Client: The target is a nucleotidyltransferase from the Terrabacteria group.

Target sequence: MDKQQSQDLIEQIKEFLKAIDAQEAILFGSRARGDAIETSDVDLIIIDDKFADIPFPRRLIFLSEHWNLSYFLEALPYTRKEFEKLAKTRGVINDAIKHGIRIKAA

Starting binder: PKSFLEFENEEEKYEEAEEWVEVLRESSDFSDEELEEILEILFTMIEAKENASAAERRKMMKRYFKRNGFNKEEIFIVKSLVKPLLL

Structure prediction before any mutation:
């Protein structure tokens, strides 16, 4: 994946975050590592406290109603507190912090 | 508070998976058969964290998604639902 395609994806994710009024995401997985192919999924951690008291499947339904990019999304919608707890117990989440691409809607 | 099948007690993990499927029943157009399949894969993956290698767990997910009939939205929901069990 060339540099322009990666930057285009990041800008599309920023627009998605704005559309759902979310402040922050971390792009991780093959797209963040630079070894993605055209059909690779987009792996996102989405961090926002509006998810509090919303069951995880309902968060996913909300995202599915708003995701309009041509990529398959694999989403982890968490509150800040949930994300921080998982970062301590899950190596993949910790690795996303260190090597992922942080995206803010601004 | 519930946190993505993270409970130390295995009974609580299975109970959370059942609650997730009930949320889907109330909030989505999954058929009863599809909901039963989703519950089955969640139970399988909860058990597999203790009993199967990472390679075996990936193979289980590949077989699950080779089933035809899921649309794009359903694939997104199921992939993302299972993702916490693969972390």
């Amino acid at each position: 994946m060339d540099k322009q395609q990666s930057q285009d994806l990041i800008e599309q994710i920023k627009e998605f975050l704005k559309a759902i009024d979310a402040q922050e995401a971390i792009l991780f997985g093959s797209r963040a590592r630079g070894d993605a192919i055209e059909t690779s999924d987009v792996d996102l951690i989405i961090i926002d406290d509006k998810f509090a008291d919303i069951p995880f499947p309902r968060r996913l339904i909300f995202l599915s109603e708003h995701w309009n990019l041509s990529y398959f999304l694999e989403a982890l919608p968490y509150t800040r507190k949930e994300f921080e707890k998982l970062a301590k117990t899950r190596g993949v989440i910790n690795d996303a912090i260190k090597h992922g691409i942080r995206i803010k809607a601004a | 508070p519930k946190s993505f099948l993270e409970f130390e007690n295995e009974e609580e993990k299975y109970e959370e998976a059942e609650e997730w499927v009930e949320v889907l029943r109330e909030s989505s157009d999954f058929s009863d058969e599809e909901l039963e399949e989703i519950l089955e894969i969640l139970f399988t993956m909860i058990e597999a964290k203790e009993n199967a290698s990472a390679a075996e767990r990936r193979k289980m997910m590949k077989r699950y998604f080779k089933r035809n009939g899921f649309n794009k939205e359903e694939i997104f929901i199921v992939k993302s639902l299972v993702k916490p069990l693969l972390l």

Consultant: The structures and binding effects here may be plausible, but all are computed rather than measured.

Client: The first round makes F4L, L24K and K79W. Binder Phe4 touches target Phe56, Arg59, Tyr78 and Glu82, Leu24 meets target Pro57 and Ile61, and Lys79 forms a salt bridge with target Asp41. Is tighter binding predicted?

Consultant: No, far weaker, with no reliable placement on the target. Burying a charge or losing the salt bridge could be responsible, but the substitutions cannot be separated.

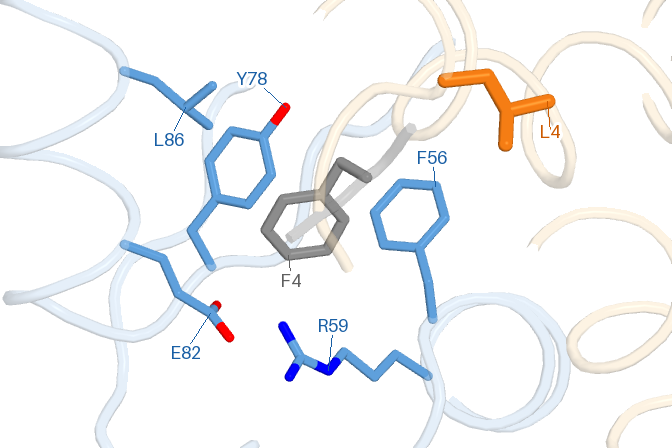
F4L laid onto the starting pose near target Phe56 and Tyr78, with the old side chain gray, the new orange and target residues blue. Dashes in these pictures mark polar contacts in a single prediction; the text goes by what most predictions agree on, which may be fewer bonds.

Client: Binder Ser80 rests against target Leu60 and hydrogen-bonds to the target's Ala75 backbone. With S80Y, does the predicted hold differ?

Consultant: Yes, it loosens sharply, and no convincing complex emerges. Tyrosine probably cannot fit where serine approaches the backbone so closely.

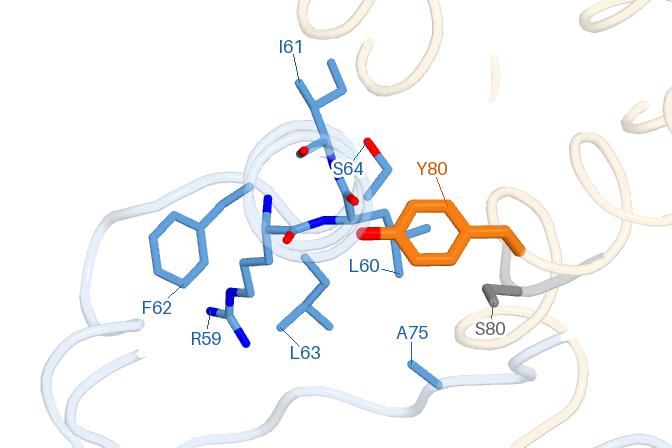
S80Y laid onto the starting pose near target Leu60 and Ala75.

Client: Now L5M, F76Y and L87Y. Binder Leu5 has no stable contact, Phe76 lies against target Leu60, Leu63, Ser64, Leu73 and Ala75, and Leu87 meets target Arg90, Val92 and Ile93. How is the computed favourability of binding affected?

Consultant: It goes up, making this the current lead. Tyr76 hydrogen-bonds to the target's Leu60 backbone, Tyr87 touches target Val92, and the backbones of binder Met5 and Pro84 bond to target Arg90. These bonds may help, though no single substitution can be credited.

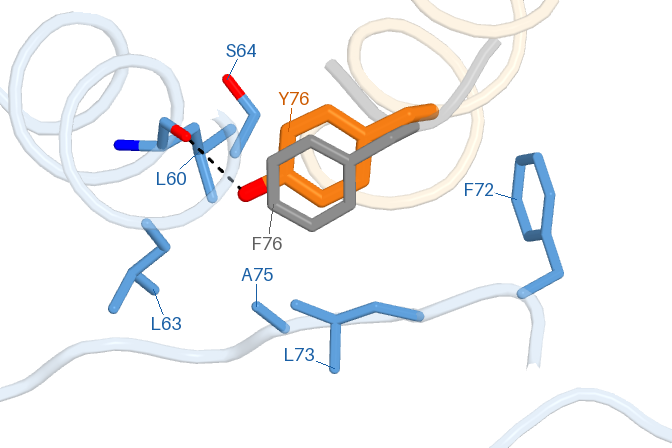
F76Y among target Leu60, Ser64 and Leu73.

Client: Take M5Y, W20F and L24A. Binder Met5 bonds to target Arg90, while Trp20 and Leu24 cover target Phe56, Pro57 and Ile61. Are these expected to enhance or reduce affinity?

Consultant: They are expected to reduce it greatly, leaving the pose uncertain. Shrinking two hydrophobic side chains may uncover that patch, though Tyr5 could also contribute.

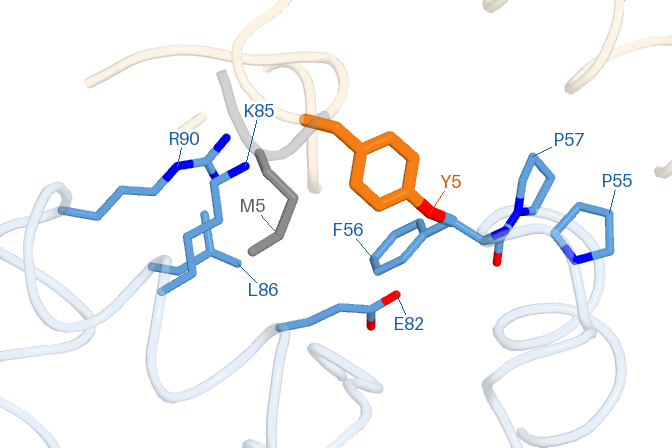
M5Y near target Phe56, Leu86 and Arg90.

Client: Consider Y76K, I77L and Y87L. Binder Tyr76 and Ile77 both touch target Leu60, and Tyr87 touches target Val92. Is this variant modelled to bind more tightly than the current lead?

Consultant: No, much more weakly, without a dependable pose. Lysine seems a poor substitute for a ring among leucines, but it is not tested alone.

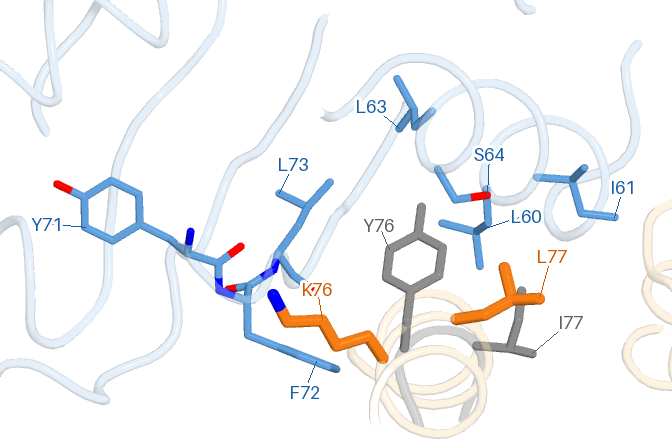
Y76K and I77L laid onto the lead's pose near target Leu60 and Leu73.

Client: For M5F alone, replacing the methionine whose backbone bonds to target Arg90, which way does predicted binding move?

Consultant: Steeply downward. Phe5 keeps that bond and reaches target Phe56, Tyr78 and Leu86, but binder Pro84 loses its Arg90 bond and Lys83 leaves target Phe28. The ring may disturb its neighbours despite making more contacts itself.

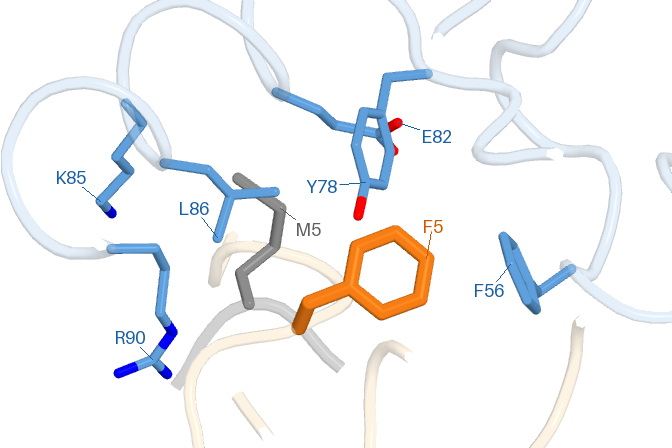
M5F beside target Phe56, Tyr78 and Leu86.

Client: Next come F4Y, M5F and Y76F. Binder Phe4 touches target Phe56, Tyr78, Glu82 and Leu86, while Met5 and Tyr76 bond to target Arg90 and Leu60. Is binding predicted to tighten?

Consultant: No, it weakens greatly. Phe5 takes over Phe4's contacts, Tyr4 only grazes the target, and Phe76 lacks the hydroxyl bond. M5F alone could account for a large drop.

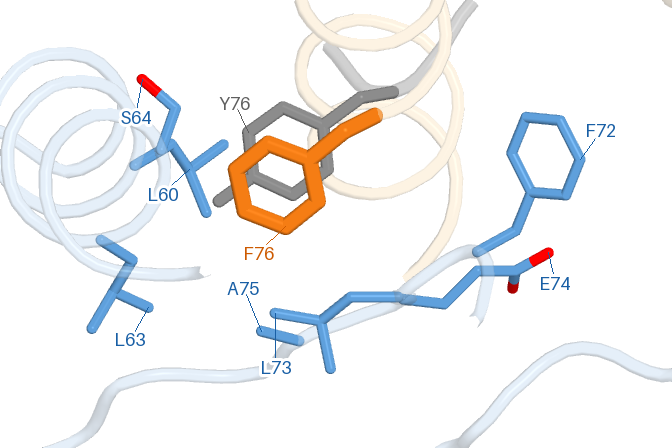
Y76F among target Leu60, Leu63 and Leu73.

Client: Binder Glu26 skims target Arg58, Leu81 meets target Phe56 and Leu60, and Tyr87 meets target Val92. Do E26D, L81F and Y87L alter the modelled hold?

Consultant: Yes, it slips badly, and the placement becomes unreliable. Phe81 may crowd the interface, but the cause is unresolved.

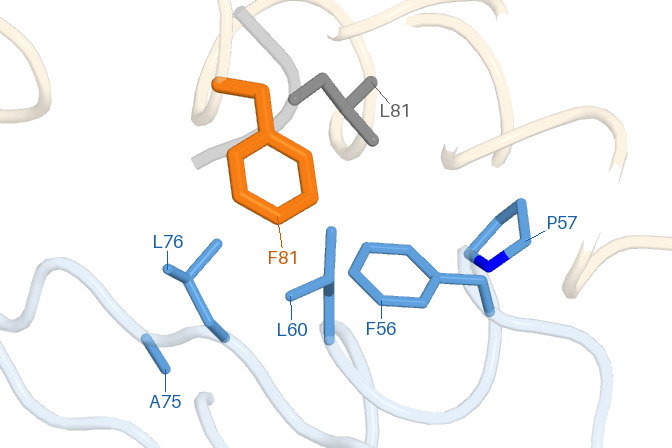
L81F near target Phe56 and Leu60.

Client: S80W replaces the serine beside target Leu60 and Ala75. What happens to the computed favourability of binding?

Consultant: It plunges, with no trustworthy pose. Tyrosine and tryptophan each do this alone, suggesting that the position has little room.

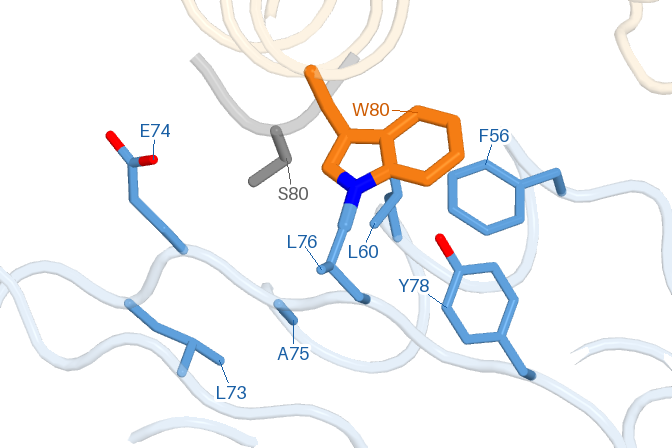
S80W near target Leu60 and Ala75.

Client: Binder Pro84 touches target Phe56 and Leu76, and its backbone bonds to target Arg90. Should P84A enhance or reduce predicted affinity?

Consultant: It is expected to enhance it, and this becomes the current lead. Ala84 gives up Leu76 but keeps the other contacts, while binder Tyr87 gains a backbone-to-backbone bond with target Val92. Removing proline probably lets the helix end settle better.

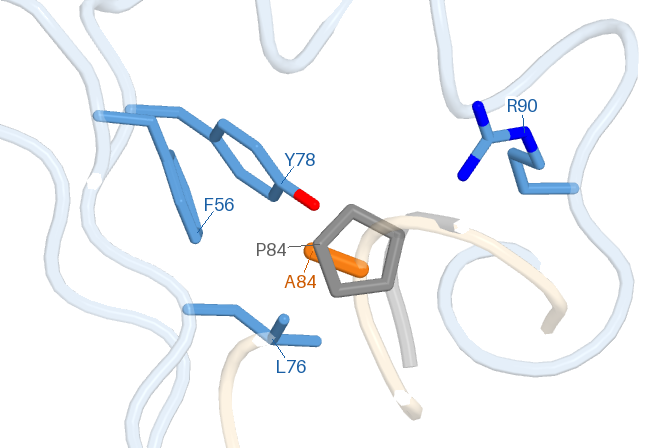
P84A near target Phe56, Leu76 and Arg90.

Client: Now F4S, A52L and Y76F. Binder Phe4 touches target Arg59, Tyr78, Glu82 and Leu86, Ala52 has no lasting contact, and Tyr76 bonds to target Leu60. Is binding modelled as tighter than the current lead's?

Consultant: No, it is weaker. Neither Ser4 nor Leu52 engages the target, and Phe76 stays nestled without its hydrogen bond. Losing the ring at position 4 or the hydroxyl at 76 could explain it.

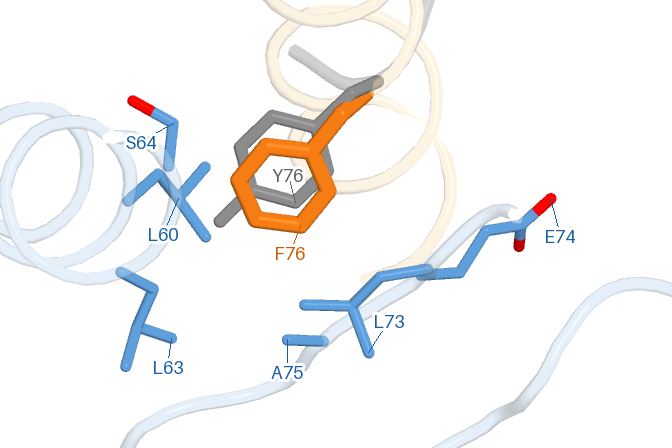
Y76F beside target Leu60, Ser64 and Ala75.

Client: Binder Lys72 touches target Phe72, Lys79 pairs with target Asp41, and Ala84 meets target Phe56 and Arg90. Which direction does predicted binding take with K72M, K79D and A84R?

Consultant: Sharply downward. Met72 keeps its contact, but Asp79 loses the salt bridge and sits near target Glu74, Arg84 loses the Arg90 bond, and binder Ser80 loses its bond too. Repulsion between like charges probably contributes.

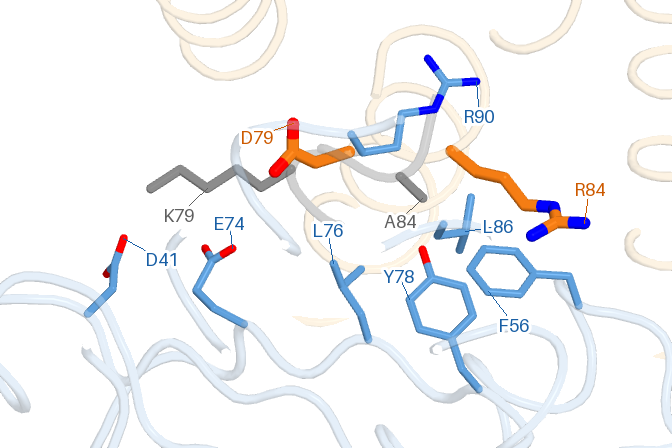
A84R and K79D near target Asp41, Glu74 and Arg90.

Client: Binder Ser27 hydrogen-bonds to target Arg58. Is S27A predicted to bind more tightly?

Consultant: No, about as tightly, so the current lead stays. Alanine still touches Arg58, suggesting that the bond adds little.

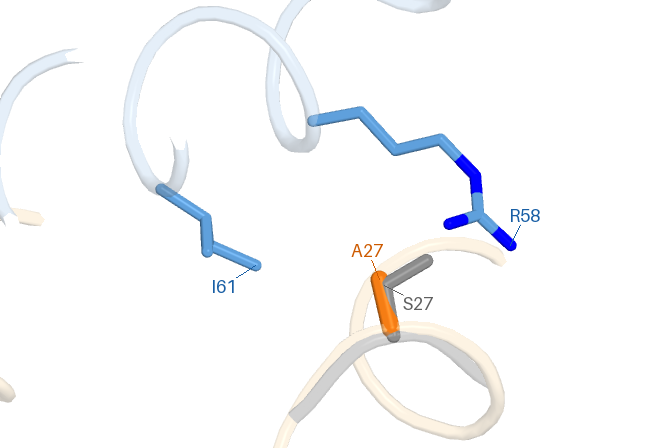
S27A near target Arg58 and Ile61.

Client: Binder Glu6 only brushes target Lys85 and Leu86. Does E6V change the computed hold?

Consultant: Not really, and it is not kept. Valine leans against Lys85, apparently too peripheral a contact to matter.

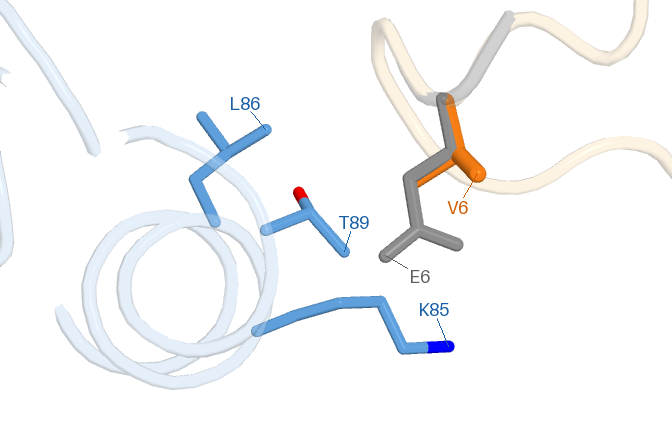
E6V near target Lys85 and Leu86.

Client: Binder Glu73 hydrogen-bonds to target Ser64. How does E73Q affect the predicted favourability of binding?

Consultant: It is essentially unaffected, so glutamate stays. Glutamine makes the same bond, so the charge seems unnecessary.

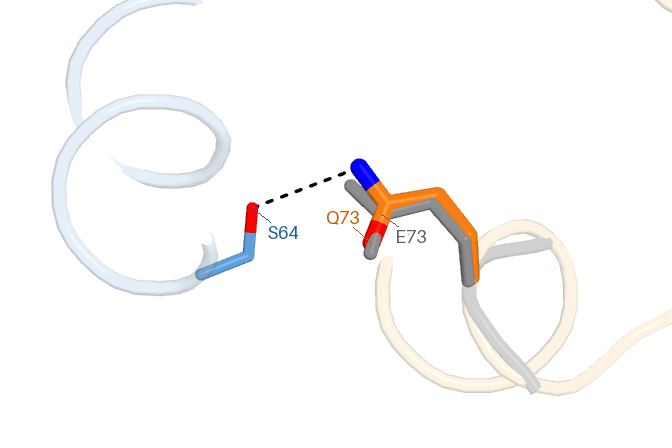
E73Q beside target Ser64.

Client: Binder Leu85 grazes target Arg90. Is L85V expected to enhance or reduce affinity?

Consultant: It is expected to reduce it. Val85 has no lasting target contact, and binder Leu24, Lys72 and Lys83 lose contacts while others form. Valine, branched near the backbone, may suit this helix less well.

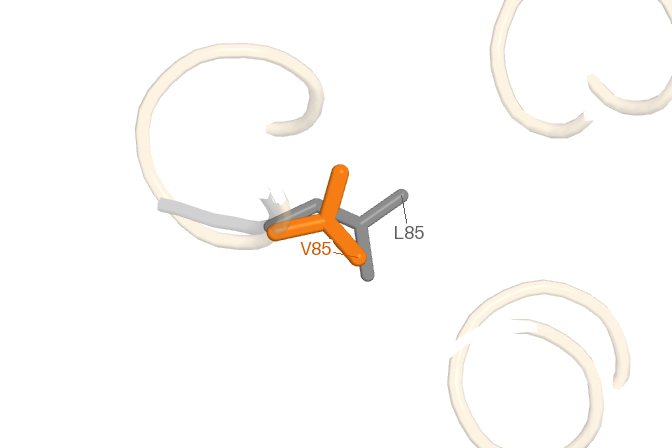
L85V, with no target residue close enough to draw.

Client: Consider F7L, V23L and I77Y. Binder Phe7 brushes target Arg90, Val23 meets target Pro55 and Pro57, and Ile77 touches target Leu60. Is tighter binding predicted than for the current lead?

Consultant: No, weaker. Leu7 loses touch, Leu23 keeps both prolines, and Tyr77 adds target Ile61. New salt bridges appear, but binder Ser27 and Glu73 lose their hydrogen bonds. These mixed contacts give no clear explanation.

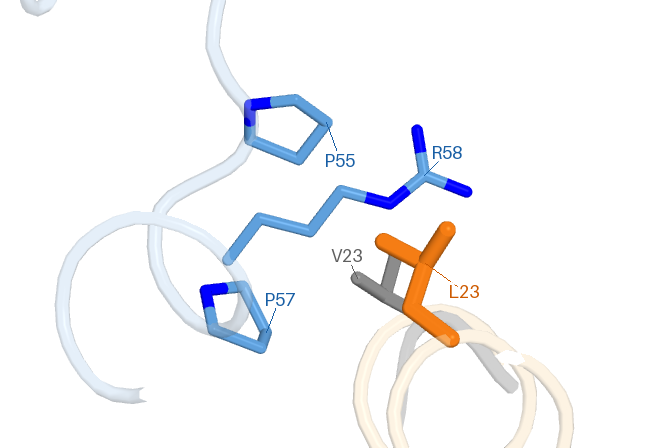
V23L near target Pro55, Pro57 and Arg58.

Client: Which design is best overall, and what does this target want?

Consultant: The best carries L5M, F76Y, L87Y and P84A, and is predicted to bind far better than the start.

Final binder: PKSFMEFENEEEKYEEAEEWVEVLRESSDFSDEELEEILEILFTMIEAKENASAAERRKMMKRYFKRNGFNKEEIYIVKSLVKALLY

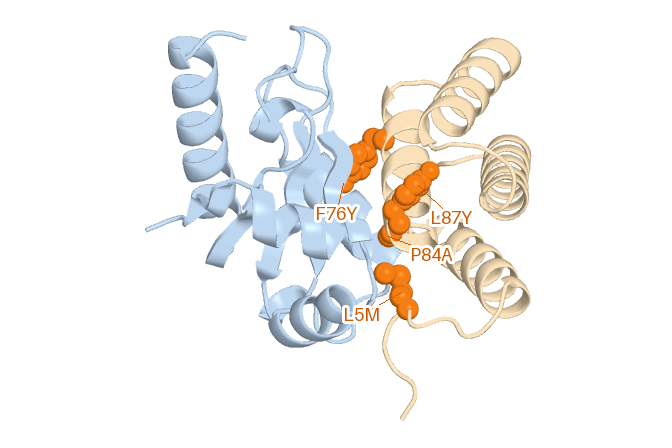
The final complex, with the target pale blue, the binder pale orange and side chains that differ from the start as orange spheres.

The predictions favor hydrophobic cover over target Phe56, Pro57, Leu60 and Ile61, supplied by binder Trp20, Val23, Leu24, Ile77 and Leu81, with Phe4 beside target Tyr78 and Leu86. Binder Tyr76 offers both a ring and a hydrogen bond, while Lys79 and Lys83 match target Asp41, Asp43 and Glu74. Much of this rests on combined substitutions or unchanged contacts.

Single substitutions give firmer guidance: the predictions favor small serine at binder position 80, alanine over proline at 84, methionine over phenylalanine at 5, and leucine over valine at 85. Positions 6, 27 and 73 tolerate the changes tried. They argue against large rings at 5 or 80 and, less certainly, against negative charge at 79.